# Shaping a minibinder against a Tistlia consotensis PAS domain-containing protein

The target is a PAS domain-containing protein from Tistlia consotensis, and the binder is a helical chain of 68 residues.

Target sequence: MPPFDSKPLPPDRQPPGAGEAVRSDSEPEWLDRLGVEQPTLRRLGGYWQRLRAGRAMPRRDELEPWAIPDLLPHLWIWRVQAEPPTFFLRLAGGRINRLLGDWRRGSELGEVVPAHAQAPLRARYGRVAFGPAVLRARGYALLGREYGVRVRAERLLLPLGGGADAAEDILGITWYEDLPRRGATDIPDGGDESVLALDTLDSLSVIGDGPSRVVARS

Starting binder: MEDFFEKFKKKSKKEQAEILEDVVEFIFELAGDNLDELLDILVEGISDNDFLKAYLKKLIKKLKKKRK

Predicted complex (target, then binder):
Amino acid sequence: MPPFDSKPLPPDRQPPGAGEAVRSDSEPEWLDRLGVEQPTLRRLGGYWQRLRAGRAMPRRDELEPWAIPDLLPHLWIWRVQAEPPTFFLRLAGGRINRLLGDWRRGSELGEVVPAHAQAPLRARYGRVAFGPAVLRARGYALLGREYGVRVRAERLLLPLGGGADAAEDILGITWYEDLPRRGATDIPDGGDESVLALDTLDSLSVIGDGPSRVVARS
Amino acid sequence: MEDFFEKFKKKSKKEQAEILEDVVEFIFELAGDNLDELLDILVEGISDNDFLKAYLKKLIKKLKKKRK
Repeated sequence: MPPFDSKPLPPDRQPPGAGEAVRSDSEPEWLDRLGVEQPTLRRLGGYWQRLRAGRAMPRRDELEPWAIPDLLPHLWIWRVQAEPPTFFLRLAGGRINRLLGDWRRGSELGEVVPAHAQAPLRARYGRVAFGPAVLRARGYALLGREYGVRVRAERLLLPLGGGADAAEDILGITWYEDLPRRGATDIPDGGDESVLALDTLDSLSVIGDGPSRVVARS
Repeated sequence: MEDFFEKFKKKSKKEQAEILEDVVEFIFELAGDNLDELLDILVEGISDNDFLKAYLKKLIKKLKKKRK
């Protein structure tokens, strides 16, 4: 059962009495429903929302790196293959590359992700690509196989497509939190995860016959 | 791209190099048919810094070679 309402929530509109032009750098309400905390991740979510412009998802070629240069070090992209379901690293930003170590462009997930983390990560990426859905996760991350260091991170995962409902790529961003370092072992996270289907992102809660609170029509 | 260059000029030399690496690599991966146009705009936008311009041109050449 999805953890989200199948009906739209009311928009968090600017008061009409302000008299100011409202520019679309506003954060979409679904970021709160998803539970995204880190400002950098929220910035990417807002950018992605603006790019998709009412469609299910934006295309990969619509992203403009110069529009988000401060986000790029934290970004990563996986190419999605549907049959069989597999994921290939397309690109990672500079900070991600420094932390991940040996991950090469074109590597399949199973070639670079530790064995115990592969199945949960494939399931996570599958929910984003084949739902399709947006996904937020927070938990511990591995930093390079040679370190065995547990670092808490928040991640936002967003699908990209060719203009249809099918995802061709997963755009992700990871923010590493300031945590004490530990040597020797890491625990891969399957941790806190929340997911919203793409067809619910612009939805508003509406008055229904059920026990929902009173809201405006969508 | 004008806003990018305005902010970019205020960064340190080290930060500028790091930003360019990420921007260029993402352009190569994300751009469709307009790759060369975007790269030309980027090169022209940093025209007042000969060292960065040379660095950027070398990076572009390296990435084009790897994609062949």

The target's site offers a nonpolar surface, including P65, W66, P69, L72 and L91, bordered by the arginines R60, R79, R90 and R105. All structures here are computed, so every effect on binding is a prediction, not a measurement.

## Helices 2 and 3 against the site

Does the swap E29T leave the binder binding better or worse than the starting design?

Prediction: Far worse. In helix 2, the binder's E29 forms salt bridges with the target's R90 and R105. Threonine keeps a hydrogen bond to R105 but is short and neutral, so the lost charge pairing probably explains the drop.

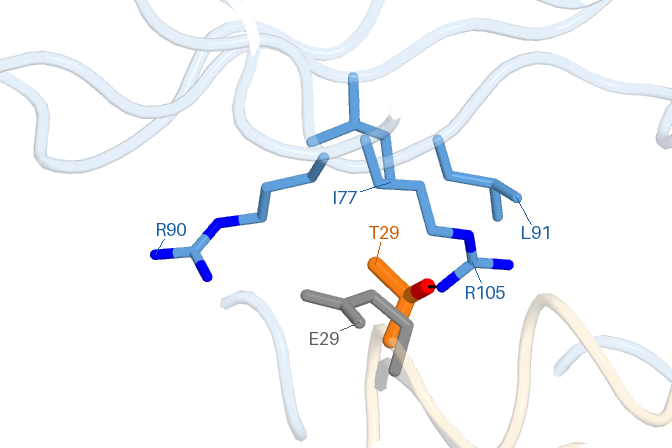
E29T near the target's R90, L91 and R105, with the old side chain gray, the new one orange and target residues blue. Throughout, dashed lines are the polar contacts of just the one model drawn; some don't hold up in repeat predictions, and the text doesn't count them.

Is the pair I19V and L38F harmful or helpful?

Prediction: Very harmful, apparently. Binder position 19 only grazes the target's P69 either way, and position 38, in helix 3, stays against the target's W66. The pose shifts, perhaps to fit the larger ring, but neither swap can be singled out.

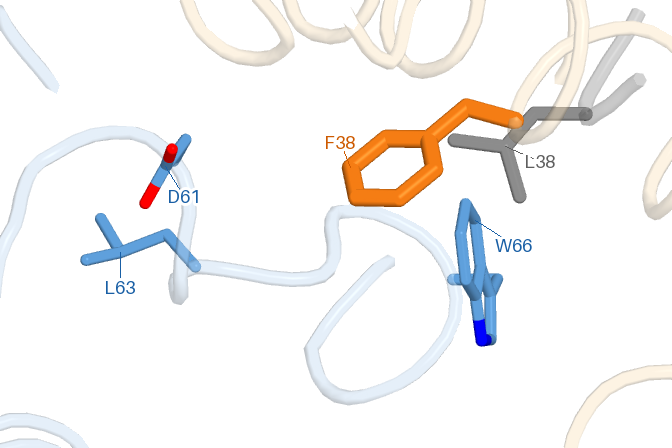
L38F with the target's D61, L63 and W66.

Does D22E reduce binding to the target?

Prediction: Yes, it plainly does. Both acids rest on the target's L72 and hydrogen-bond to its G94 backbone, and glutamate also reaches P73. The contacts do not explain the loss, though a longer side chain may cost more to hold still.

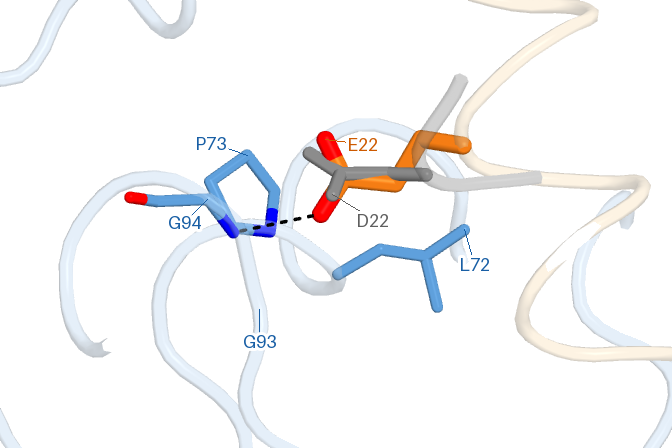
D22E with the target's L72, P73, G93 and G94.

Do F26L and E29Q together compromise binding?

Prediction: Yes, severely, and no reliable pose emerges. The binder's F26 spreads across the target's P65, L72, L75 and L91. Leucine offers less surface, while glutamine removes the charge at 29; either could be responsible.

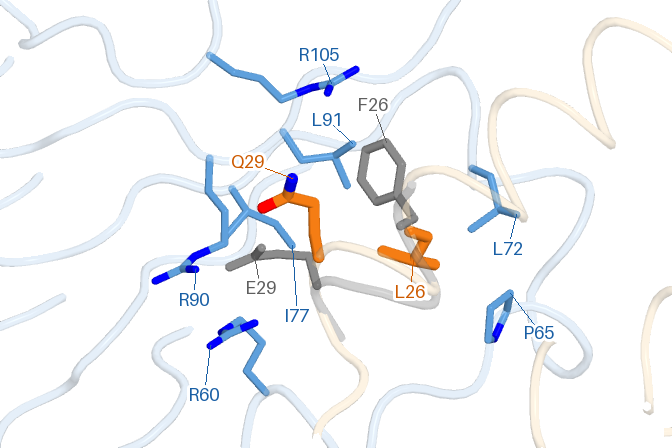
F26L and E29Q with target residues including P65, L72, R90 and R105.

## The binder's ends and the arginine border

Tell me plainly: does R67F help or harm binding?

Prediction: It helps, and this variant becomes the best design so far. The binder's R67, in helix 4, has no lasting target contact, whereas phenylalanine lies against the target's R105. The binder's E29 also gains a salt bridge with R79, and its E25 meets L91. Removing a positive charge near the target's arginines may matter alongside the new packing.

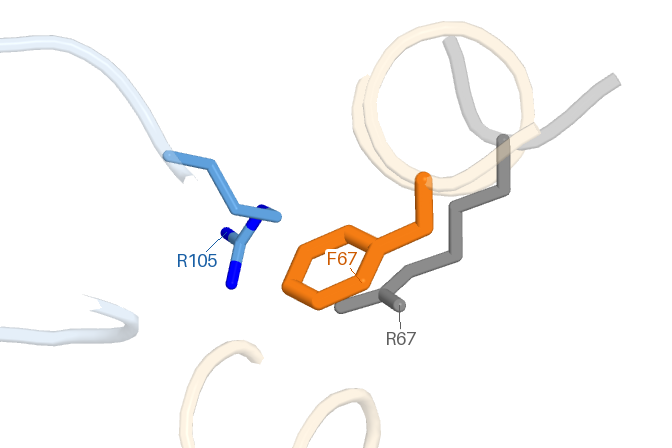
R67F beside the target's R105.

If you tried M1Q with E29D on this new background, what would you anticipate?

Prediction: A steep decline. Glutamine gives up the binder's M1 contact with the target's W66. Aspartate still pairs with arginines, trading R79 for R60, but no longer packs on R90 and L91, and the pose shifts. Charge without reach may be insufficient, though M1Q clouds that reading.

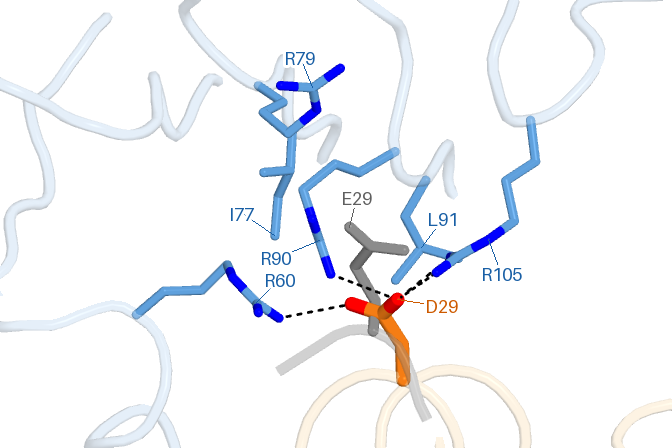
E29D with target residues including R60, R79, R90 and R105.

Do M1V and F67L leave binding better or worse than in the best design so far?

Prediction: Far worse. Valine still touches the target's W66, but leucine loses the contact with R105, and the binder's E25 leaves L91. That could reflect a preference for a ring at 67, but the shorter residue at 1 may also contribute.

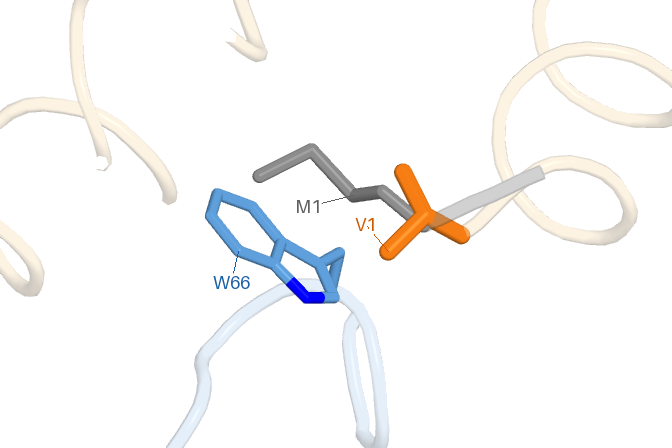
M1V beside the target's W66.

Is K66P harmful or helpful?

Prediction: Neither, apparently, so K66 stays. This binder lysine only brushes the target's R105, and proline makes no steady contact. The neighboring F67 also loses its packing on R105, which cautions against crediting that contact alone for the earlier gain.

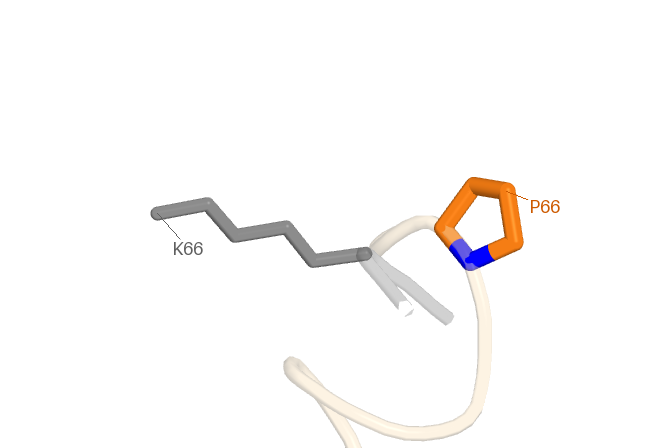
K66P, with the old binder laid onto the new pose and no target residue near enough to draw.

## The nonpolar surface around W66 and L72

Does the binder swap F4R reduce binding?

Prediction: Yes, sharply. In helix 1, phenylalanine covers the target's W66 and P69. Arginine stays on W66, hydrogen-bonds to its backbone and touches A67, but leaves P69. A flexible, charged chain seems a poor substitute for a ring here.

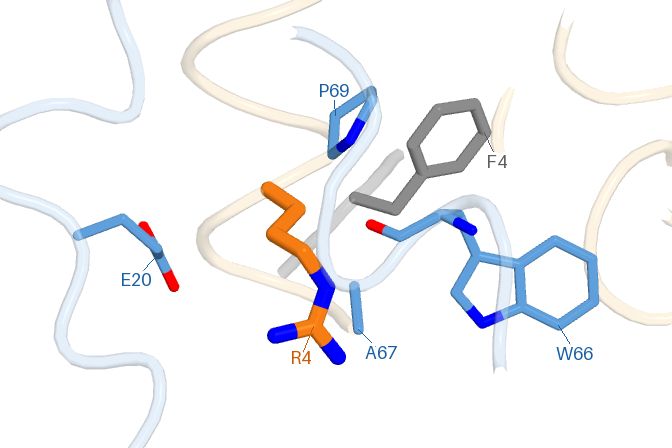
F4R with the target's E20, W66, A67 and P69.

Do F26W and L30Y compromise binding relative to the best design so far?

Prediction: Yes, heavily. Tryptophan keeps most of phenylalanine's partners, exchanging the target's G93 for L63. Tyrosine keeps R60 and I77 but loses L63, and the binder's I27 comes off P65. Two enlarged side chains may crowd this surface, although their effects cannot be separated.

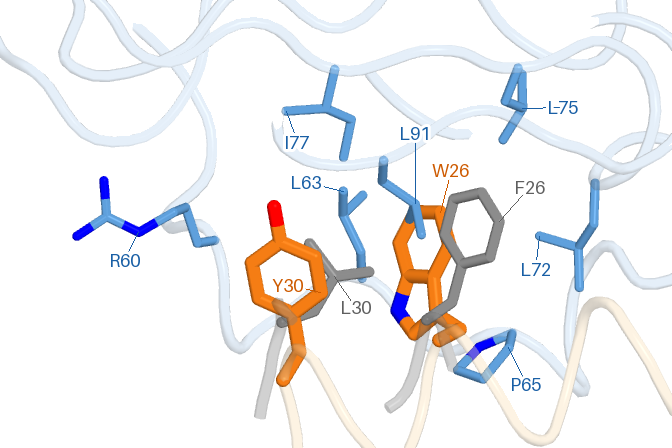
F26W and L30Y with target residues including L63, P65, L72 and I77.

Does I27E help or harm the binder?

Prediction: It harms binding greatly. Isoleucine sits on the target's P65 and W66. Glutamate stays there and adds a salt bridge with the target's R13, but the pose shifts. The new bridge probably cannot repay the cost of putting a charge against nonpolar rings.

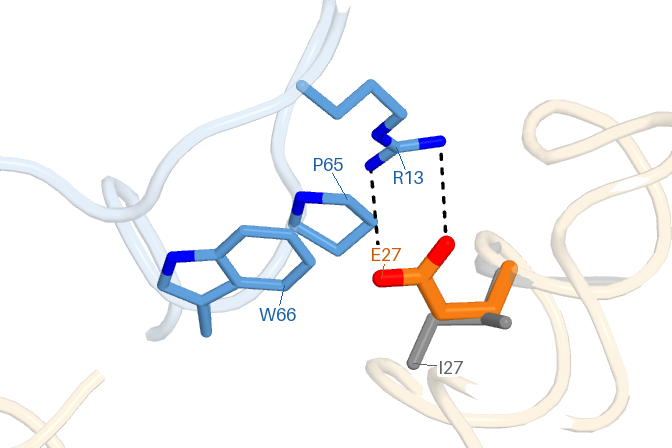
I27E with the target's R13, P65 and W66, the old binder laid onto the new pose.

What would you expect from E25D together with F26G?

Prediction: A large decline. Aspartate keeps the salt bridge with the target's R105 but loses L91. Glycine scarcely reaches P65, L72 and L91, where the ring packed broadly. The pose shifts, and the binder's E29 loses R79. The missing ring is the likelier cause, though it is not tested alone.

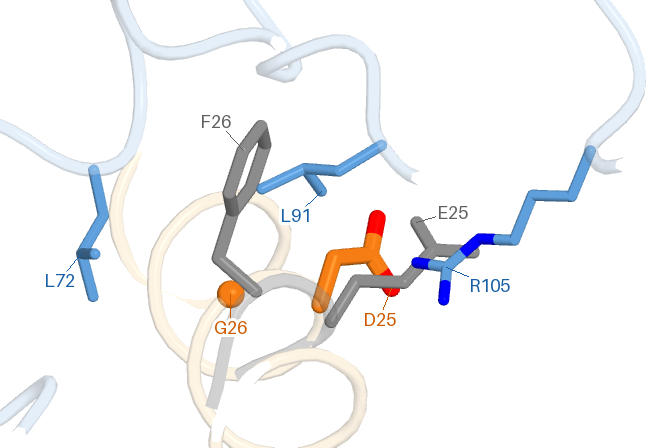
F26G and E25D with the target's L72, L91 and R105, the old binder laid onto the new pose.

## Helix 2, its loop and the neighboring helices

Tell me whether A31K with L52I leaves the binder binding better or worse.

Prediction: Better, and both swaps are carried forward. In the loop after helix 2, alanine hardly touches the target's D61. Lysine hydrogen-bonds to the backbone of D61 and L63 and lies along D61 and W66, a sensible use of its charged tip and nonpolar stem. Binder position 52 has no steady target contact before or after, but an indirect contribution remains possible.

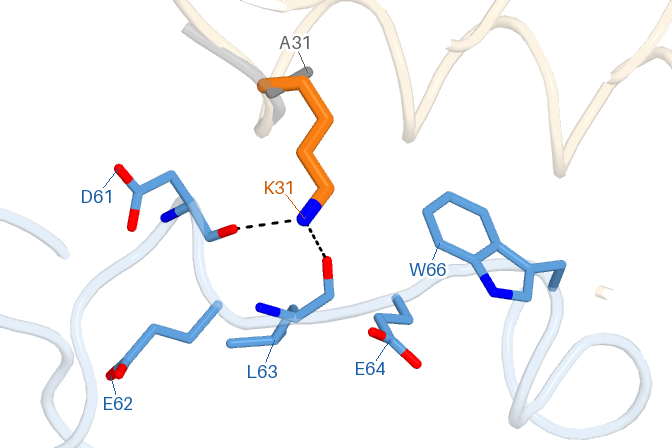
A31K with the target's D61, E62, L63, E64 and W66.

Is combining F26I and E29Y harmful or helpful?

Prediction: Very harmful, apparently, with no dependable pose to inspect. Isoleucine removes the ring that covers the target's P65, L72 and L91, and tyrosine cannot replace glutamate's salt bridges with R79, R90 and R105. Both losses plausibly count.

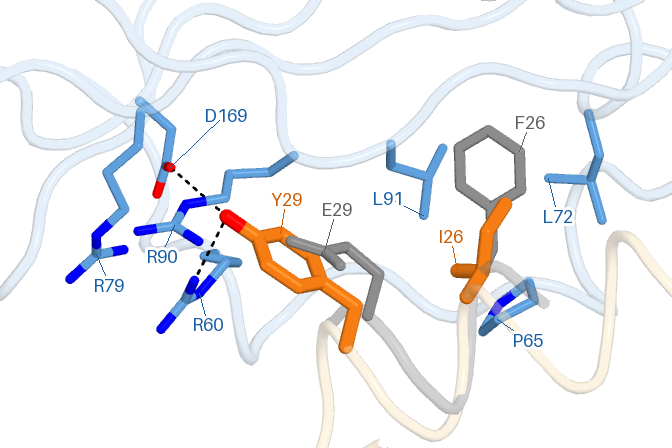
E29Y and F26I with target residues including P65, L72, R79 and R90.

Do the binder swaps F4W and L38W reduce binding?

Prediction: Yes, greatly. Both tryptophans still meet the target's W66, and the one at 4 keeps P69, yet the pose shifts. The contacts alone do not account for this; the added bulk may disturb how the helices sit.

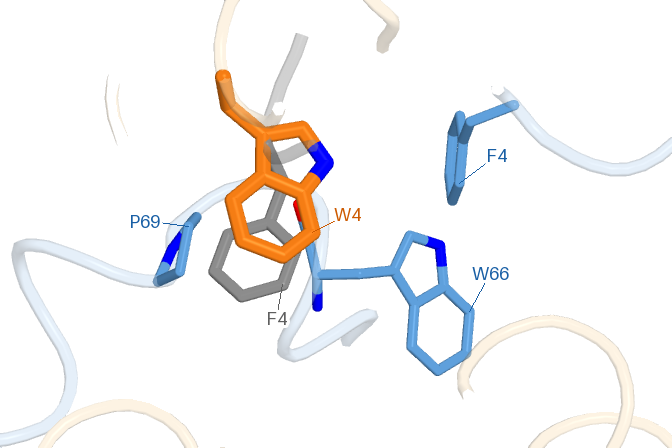
Binder swap F4W with the target's F4, W66 and P69, the old binder laid onto the new pose.

Does V23L compromise binding relative to the best design so far?

Prediction: No, it roughly matches it, and V23 stays. Leucine adds the target's P65 and W66 to valine's contact with L72, while the binder's I27 loses P65. The gain and loss may cancel.

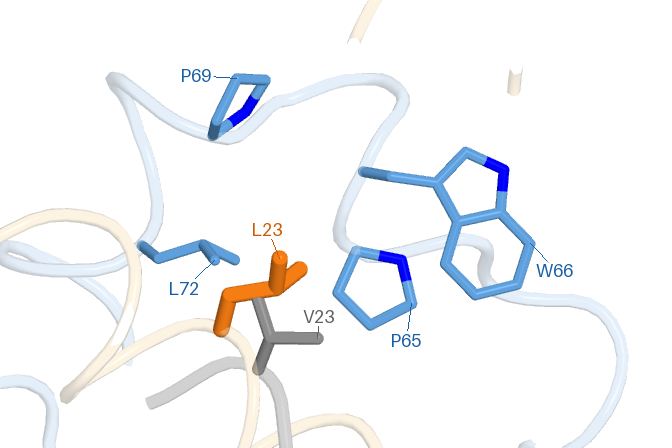
V23L with the target's P65, W66, P69 and L72.

## The interface as a whole

The best design overall carries A31K, L52I and R67F, and is predicted to bind better than the start, with a confidently modeled interface.

Final binder: MEDFFEKFKKKSKKEQAEILEDVVEFIFELKGDNLDELLDILVEGISDNDFIKAYLKKLIKKLKKKFK

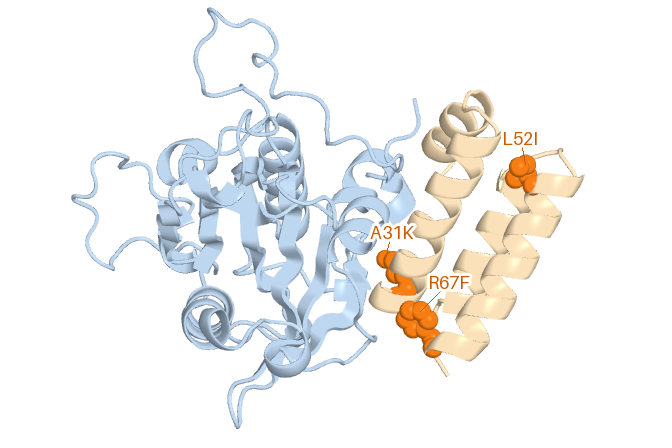
The final complex, with the target pale blue, the binder pale orange and side chains changed from the start as orange spheres.

What does this target want from a binder? The predictions favor a nonpolar center: binder F26 across the target's P65, L72 and L91, I27 on P65 and W66, and F4 on W66 and P69. The binder's M1, L30 and L38 complete that packing, and position 23 accepts valine or leucine.

Around that center, they favor glutamate at binder position 29 for the target's R79, R90 and R105, supported by E25, and the shorter aspartate at 22 for the G94 backbone. Phenylalanine is preferred to arginine at 67, and lysine at 31 looks useful, though it is tested only with L52I.

They weigh against neutralizing position 29 and against putting charges at 4 or 27. Enlarging the side chains at 4, 30 or 38, or replacing F26, also looks unfavorable, although that evidence comes from paired swaps.